Client: The target is a jelly roll domain from a glycosylhydrolase-like protein of Bacteroidota, and the binder is a 64-residue minibinder.

Target sequence: MAIEGEWSVQFDQKGRGPKNPIAFTTLQDWSKSENDSVKYFSGHAIYAKSFNFDQAKQGETIMLDLGNLTAIAKVKLNGIAVGGAWIAPFRIDITSVLKAGENKLEISVVNTWVNRLIGDSKLPEAQRKTSLTVNPYKPDSKLQPSGLLGPVKIEVMN

Starting binder sequence: MSEKDIRQYGLYLAQARRKRDRVLNDPDSSEDDRLIARVNYESALLAAEEMMGPEIAAEYRREQ

Co-folded model of the target and the binder:
């Protein structure tokens, strides 16, 4: 069962992202955005969406599959932390937290610093947050794919 | 953090380190390649700290 439709995406202000939540009608690579505050964003963003689910049967395991994402994520379902997605495949057992009817899903995605460094390629070396003394990226460096790319799916396992 | 999360976090760090070391240990790597590899590794560490938050990251370091 694919979780389709619009996501509300709130970017963290520390990463100089958009101030207000943005509607993503489709899951998309941040680095392809026409909005520079999304295009170069590095840090934490929260995807929020509700979905409906029928009652799980006895003995079924219900997995949330995040599909493709860069870099890592953590998930809350119905306000309860259900775990992190550190290494592909990005799948999390949500059986014990999933409800019949409406479920509220939050996926926190964190990308790496790479795209922020590309965006800020003029930063003096001494001001970097890493242990490096030189920013090796240039304004024309290739941006890394970023964000939740999906498809996000519910999988029923017996 | 659950035991599964701690194990996957460890695998994530090991993967990031192996990617860096592959470049650093290759005698054909340029200095630019080596610098990018180090930055990519540091970026992976920063992403993990952002995800865990400062309190959880401090606790994990004590357990190392």

How do they sit together?

Consultant: The binder's first helix covers a target loop, with Gln8, Tyr9 and Tyr12 against target Trp86. Its second helix runs from target Pro136 and Tyr137, past Trp113, to the strand bearing Ile72, Ala73 and Lys74. All structures and binding effects here are computer predictions, not laboratory measurements. Each candidate is compared with the working design, meaning the best so far, and mutations always refer to the binder.

Client: What about lysine 4 to arginine with glutamate 50 to aspartate?

Consultant: Lys4, in the first helix, grazes target Arg91. Glu50, in the second, lies against target His44 and Val110, near the like-charged Asp12. Predicted binding is unchanged, so the starting design stays. Arg4 hydrogen-bonds to the target backbone at Gly84 and Arg91, while the shorter Asp50 only brushes His44. Gain and loss may cancel.

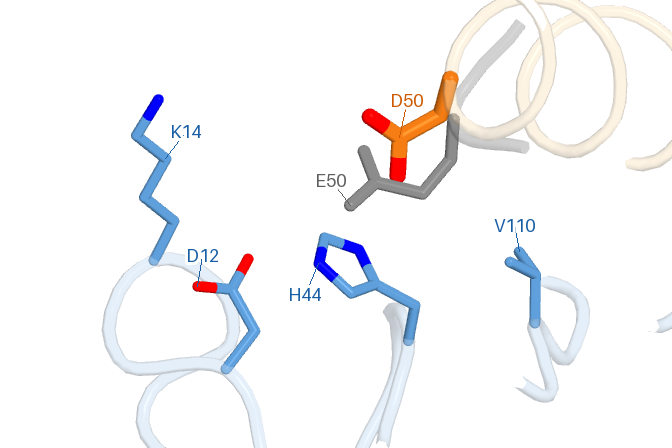
Glutamate 50 to aspartate near target Asp12, Lys14, His44 and Val110, with the old side chain gray, the new one orange and target residues blue. Dashes in these pictures mark polar contacts in a single prediction; the description keeps to bonds found in a majority of the models.

Client: And arginine 38 to asparagine?

Consultant: Arg38, in the second helix, has no lasting target contact. The mutation leaves predicted binding unchanged and is dropped. Asn38 makes no steady contact either, which suggests the position contributes little.

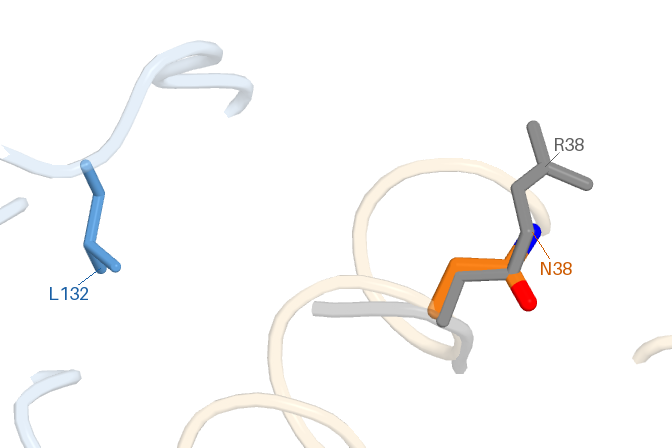
Arginine 38 to asparagine, with target Leu132.

Client: How about leucine 46 to glutamine with methionine 51 to phenylalanine?

Consultant: Leu46 rests on target Trp113. Met51 touches target Ile72, Ala73, Lys74 and Trp86, and its backbone hydrogen-bonds to Lys74. Predicted binding holds level, and neither is kept. Gln46 still meets Trp113. Phe51 reaches target Ser108 and Val110 but gives up Trp86 and the hydrogen bond, apparently an even trade.

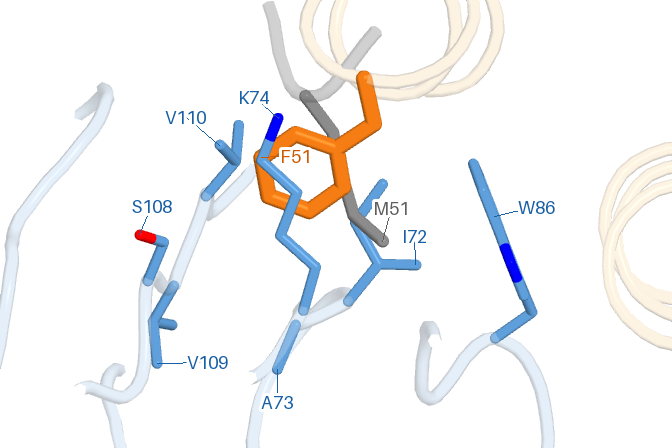
Methionine 51 to phenylalanine among target Ile72, Ala73, Lys74, Trp86, Ser108 and Val110.

Client: Suppose lysine 4 to arginine comes with glutamate 50 to asparagine?

Consultant: Again Lys4 starts at the edge of target Arg91, and Glu50 against His44 and Val110. Predicted binding is unchanged, so the pair is set aside. Arg4 forms the same backbone bonds, and Asn50 skims target Gly43 and Val110. Removing the charge near target Asp12 brings no evident benefit, perhaps because packing is lost too.

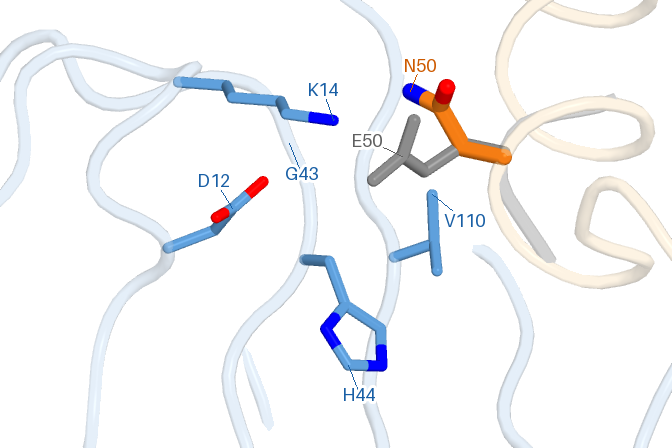
Glutamate 50 to asparagine near target Asp12, Gly43, His44 and Val110.

Client: What does valine 39 to threonine do?

Consultant: Val39 sits against target Pro136. There is no real change in predicted binding, and valine stays. Thr39 keeps that contact, probably because it has nearly the same branched shape.

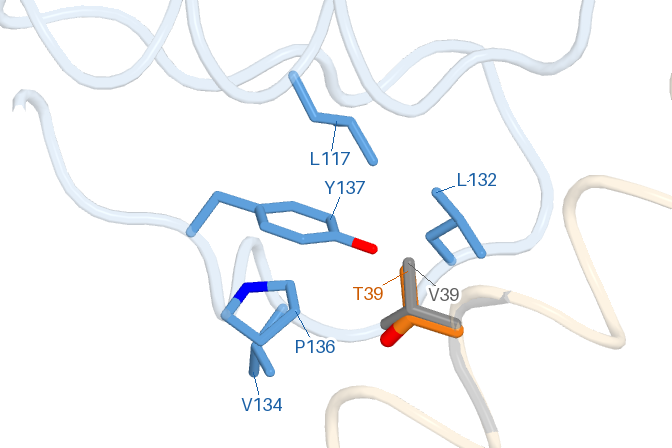
Valine 39 to threonine beside target Val134, Pro136 and Tyr137.

Client: And glutamate 42 to aspartate?

Consultant: Glu42, midway along the second helix, has no steady partner on the target. Predicted binding comes out unchanged, so Glu42 remains. Asp42 also finds no partner, and shortening the side chain while keeping its charge seems immaterial.

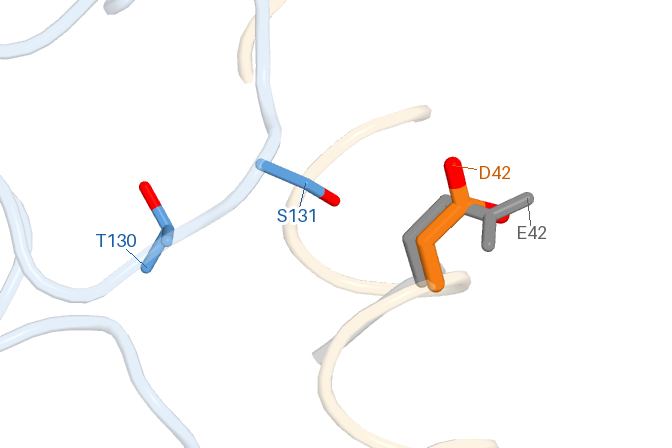
Glutamate 42 to aspartate, with target Thr130 and Ser131.

Client: What of leucine 35 to valine with alanine 47 to phenylalanine?

Consultant: Leu35 lies against target Val134 and Pro136, while Ala47 lightly touches target Ile72, Val110 and Asn111. Predicted binding is reduced, and the pair is rejected. No reliable pose emerges to show new contacts. A ring may not fit where alanine sits, though the shorter Val35 could also be responsible.

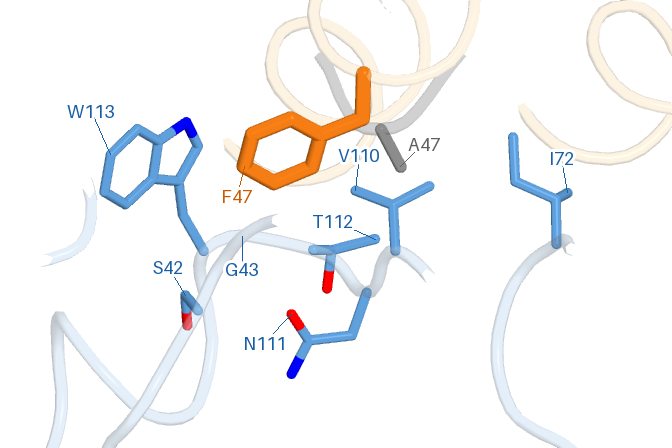
Alanine 47 to phenylalanine near target Ile72, Val110, Asn111 and Trp113.

Client: How do glutamine 8 to leucine and leucine 11 to glycine fare?

Consultant: Gln8 leans on target Trp86, and Leu11 on target Ile87. The pair leaves predicted binding unchanged and is not adopted. Leu8 touches target Gly84 and Trp86, with a backbone hydrogen bond to the latter, while Gly11 loses Ile87. Binder Asp5 loses its bond to Gly84, but Tyr9 gains one to target Ala73, so the rearrangements may balance.

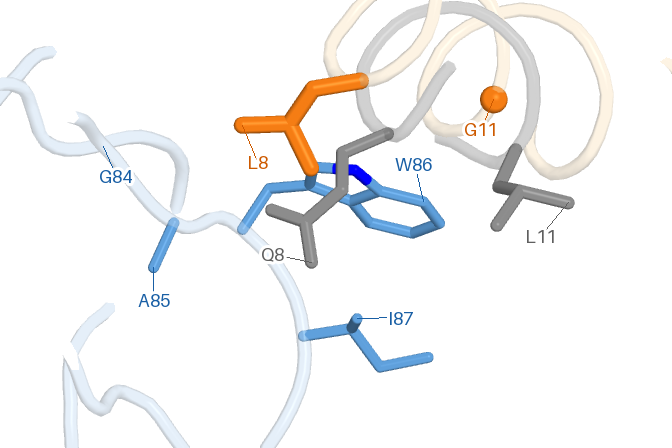
Glutamine 8 to leucine and leucine 11 to glycine beside target Gly84, Trp86 and Ile87.

Client: And tyrosine 12 to arginine with valine 39 to serine?

Consultant: Tyr12 packs against target Ile72 and Trp86, and Val39 against Pro136. Predicted binding is greatly reduced, with no trustworthy pose, and both are discarded. Each mutation puts a more polar side chain against a nonpolar surface, so either could be the cause.

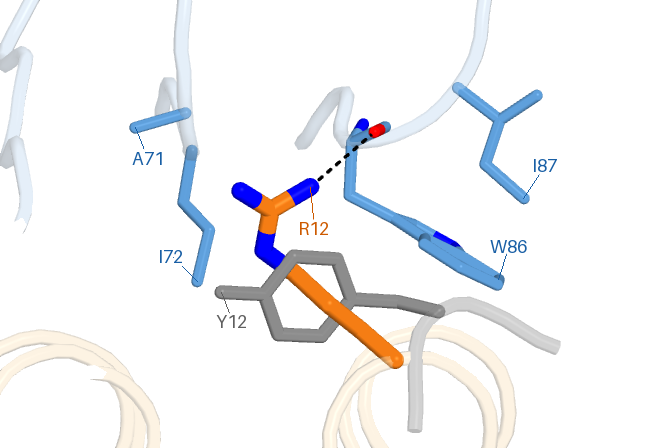
Tyrosine 12 to arginine near target Ile72, Trp86 and Ile87.

Client: What about alanine 47 to leucine alone?

Consultant: Ala47 just reaches target Ile72, Val110 and Asn111. This reduces predicted binding, so alanine stays. The pose becomes uncertain, and this time position 47 alone is responsible. The likely reason is that the helix passes too close to the target for a larger side chain.

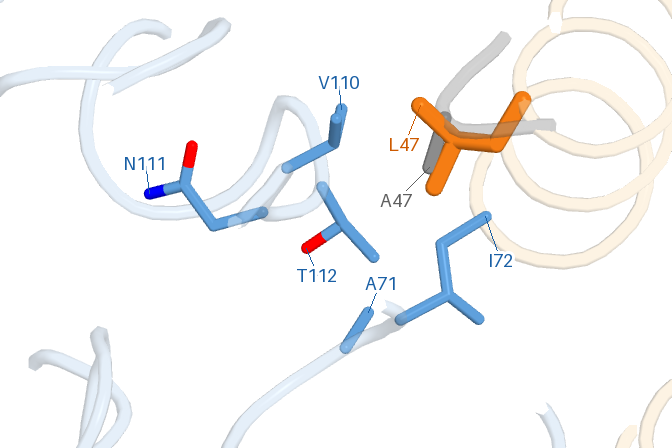
Alanine 47 to leucine near target Ile72, Val110 and Asn111.

Client: And leucine 35 to phenylalanine with alanine 47 to methionine?

Consultant: Leu35 covers target Val134 and Pro136, and Ala47 borders Ile72, Val110 and Asn111. Predicted binding is sharply reduced, and neither goes forward. There is no dependable pose. Crowding at 47 would fit all the larger residues tried there, although Phe35 may add to the loss.

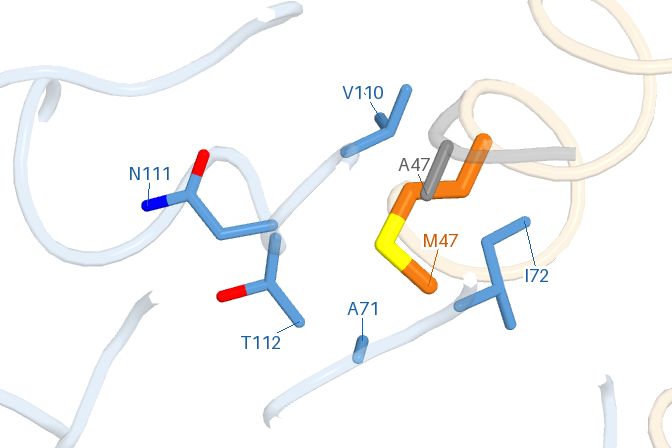
Alanine 47 to methionine near target Ile72, Val110 and Asn111.

Client: What happens with glutamine 8 to isoleucine and leucine 46 to serine?

Consultant: Gln8 contacts target Trp86, and Leu46 target Trp113. Predicted binding is unchanged, as is the working design. The binder shifts, with Ile8 against target Gly84 and its backbone bonded to Trp86, while Ser46 still touches Trp113. Both positions appear tolerant.

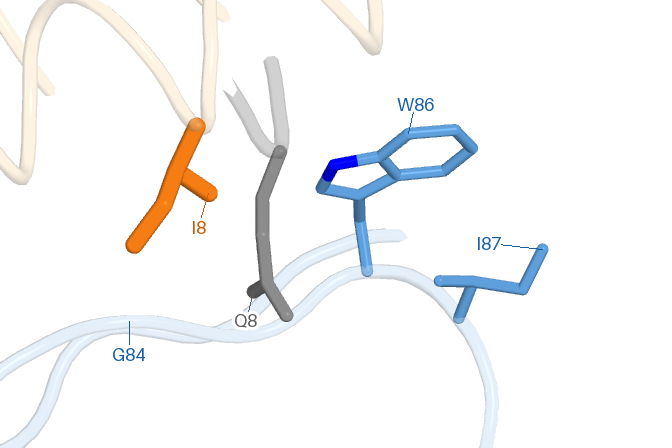
Glutamine 8 to isoleucine beside target Gly84, Trp86 and Ile87.

Client: How about aspartate 32 to asparagine with asparagine 40 to aspartate?

Consultant: Asp32, early in the second helix, has no steady target contact, and Asn40 hydrogen-bonds to target Tyr137. Predicted binding is improved, and this candidate becomes the working design. Asn32 brushes target Pro136, and Asp40 keeps the bond to Tyr137. A charged carboxylate may accept that hydrogen bond more strongly, but the mutations' effects cannot be separated.

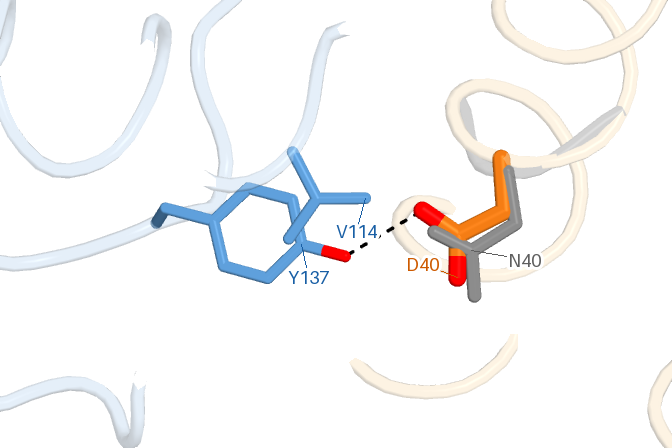
Asparagine 40 to aspartate beside target Val114 and Tyr137.

Client: And aspartate 5 to serine with leucine 11 to lysine?

Consultant: Asp5 hydrogen-bonds to the backbone of target Gly84, and Leu11 rests on Ile87. Together the mutations reduce predicted binding and are left behind. Lys11 still meets Ile87, but Ser5 loses the bond and only grazes target Trp86. That loss may matter, as may a charge beside the nonpolar Ile87.

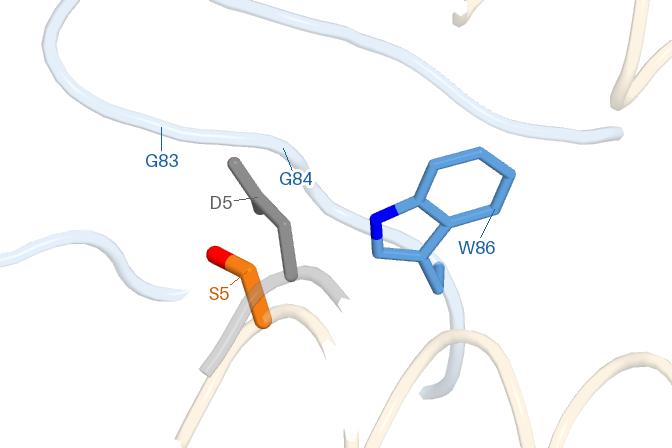
Aspartate 5 to serine near target Gly83, Gly84 and Trp86.

Client: What about aspartate 5 to isoleucine with asparagine 32 to isoleucine?

Consultant: Asp5 holds the backbone of target Gly84, while Asn32 skims Pro136. Predicted binding is heavily reduced, so the working design stands. No convincing pose is found. Isoleucine's side chain cannot hydrogen-bond, which fits a role for Asp5, but Ile32 may share the blame.

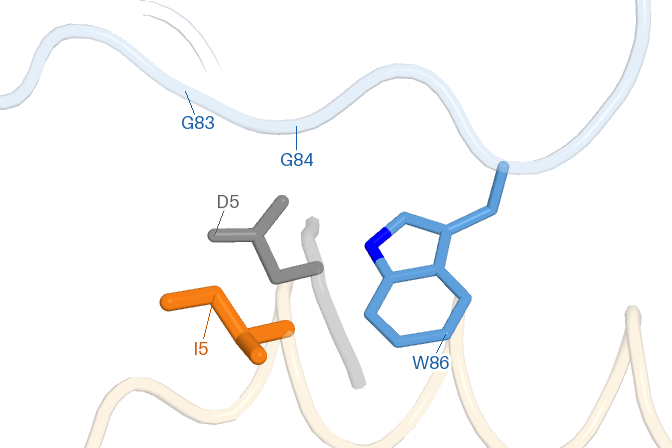
Aspartate 5 to isoleucine near target Gly83, Gly84 and Trp86.

Client: And isoleucine 36 to lysine with methionine 51 to leucine?

Consultant: Ile36 lies against target Pro136 and Tyr137, and Met51 against Ile72, Ala73, Lys74 and Trp86. The pair improves predicted binding and joins the working design. Lys36 keeps both contacts, presumably through its long carbon chain. Leu51 trades Trp86 for target Ser108 and Val110, as phenylalanine does, but retains the backbone bond to Lys74. Binder Ile56 now reaches Trp86. Leucine may fit these strands better, though Lys36 could contribute.

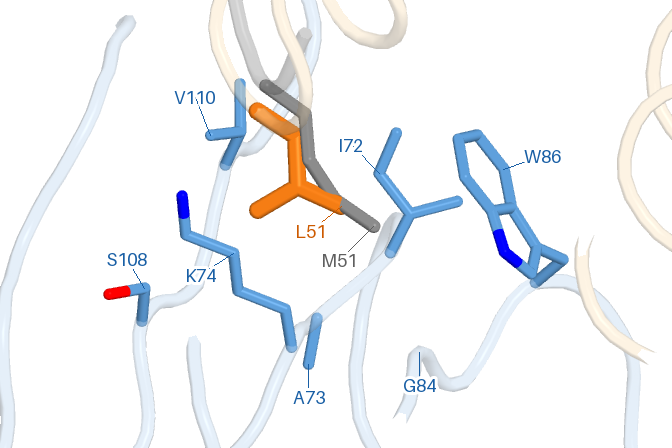
Methionine 51 to leucine among target Ile72, Ala73, Lys74, Trp86, Ser108 and Val110.

Client: What does glutamate 42 to leucine do?

Consultant: Glu42 still lacks a steady target partner. Predicted binding is improved, and Leu42 enters the working design. It has no lasting contact either, so contacts do not explain the gain. Since aspartate makes no difference here, removing the negative charge may be what helps.

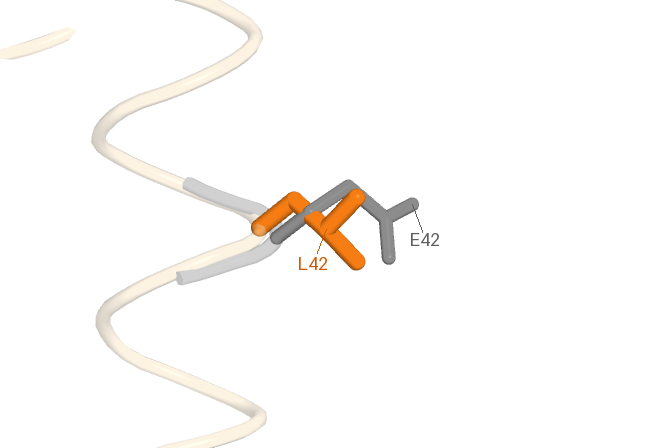
Glutamate 42 to leucine, with no target residue close enough to draw.

Client: And tyrosine 9 to valine with tyrosine 12 to aspartate?

Consultant: Both tyrosines lie against target Trp86, and Tyr12 also meets Ile72. Predicted binding is greatly reduced, and the tyrosines stay. No credible pose remains, probably because a nonpolar patch loses its aromatic cover. Both candidates with a charge at 12 fare badly, though each carries another mutation.

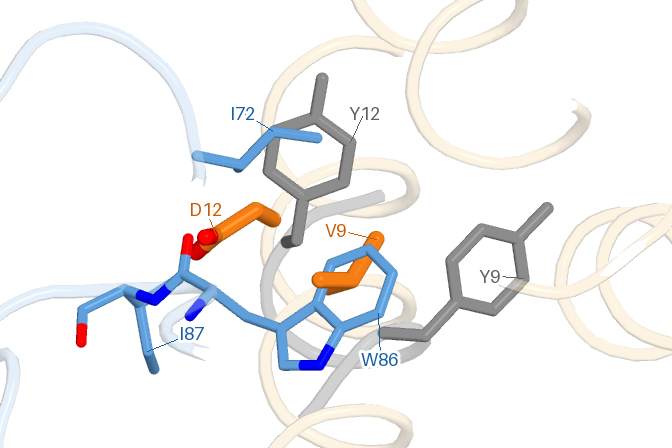
Tyrosine 9 to valine and tyrosine 12 to aspartate, overlaid on the working design's pose, with target Ile72, Trp86 and Ile87.

Client: Which design is best overall?

Consultant: The one carrying Asn32, Lys36, Asp40, Leu42 and Leu51. Its predicted binding is greatly improved over the start, and its interface is modelled with confidence.

Final binder sequence: MSEKDIRQYGLYLAQARRKRDRVLNDPDSSENDRLKARVDYLSALLAAEELMGPEIAAEYRREQ

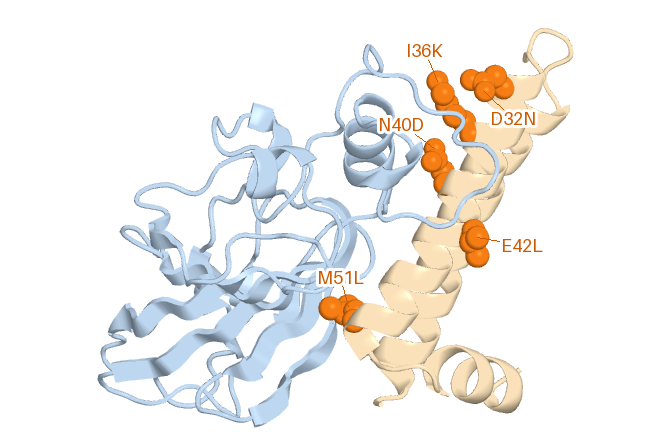
The final complex, with the target pale blue, the binder pale orange and side chains that differ from the start as orange spheres.

Client: So what does this target want from a binder?

Consultant: The predictions favor nonpolar cover at several patches: aromatic Tyr9 and Tyr12 over target Trp86, Leu51 against the strands around target Ile72 and Val110, and Leu35 and Val39 against target Pro136. They also favor hydrogen-bonding side chains at either end, with Asp5 reaching target Gly84 and Trp86, Asp40 reaching Tyr137, and Asn32 reaching the backbone of Pro136. Lysine suits 36. Much of this rests on paired mutations, so individual credit is uncertain.

Single mutations give firmer guidance: the predictions favor a small residue at 47 and leucine over an acid at 42. Binder positions 4, 8, 38, 46 and 50 appear forgiving. The things to avoid are bulk at 47 and, more tentatively, a charge at 12 or the loss of aspartate at 5.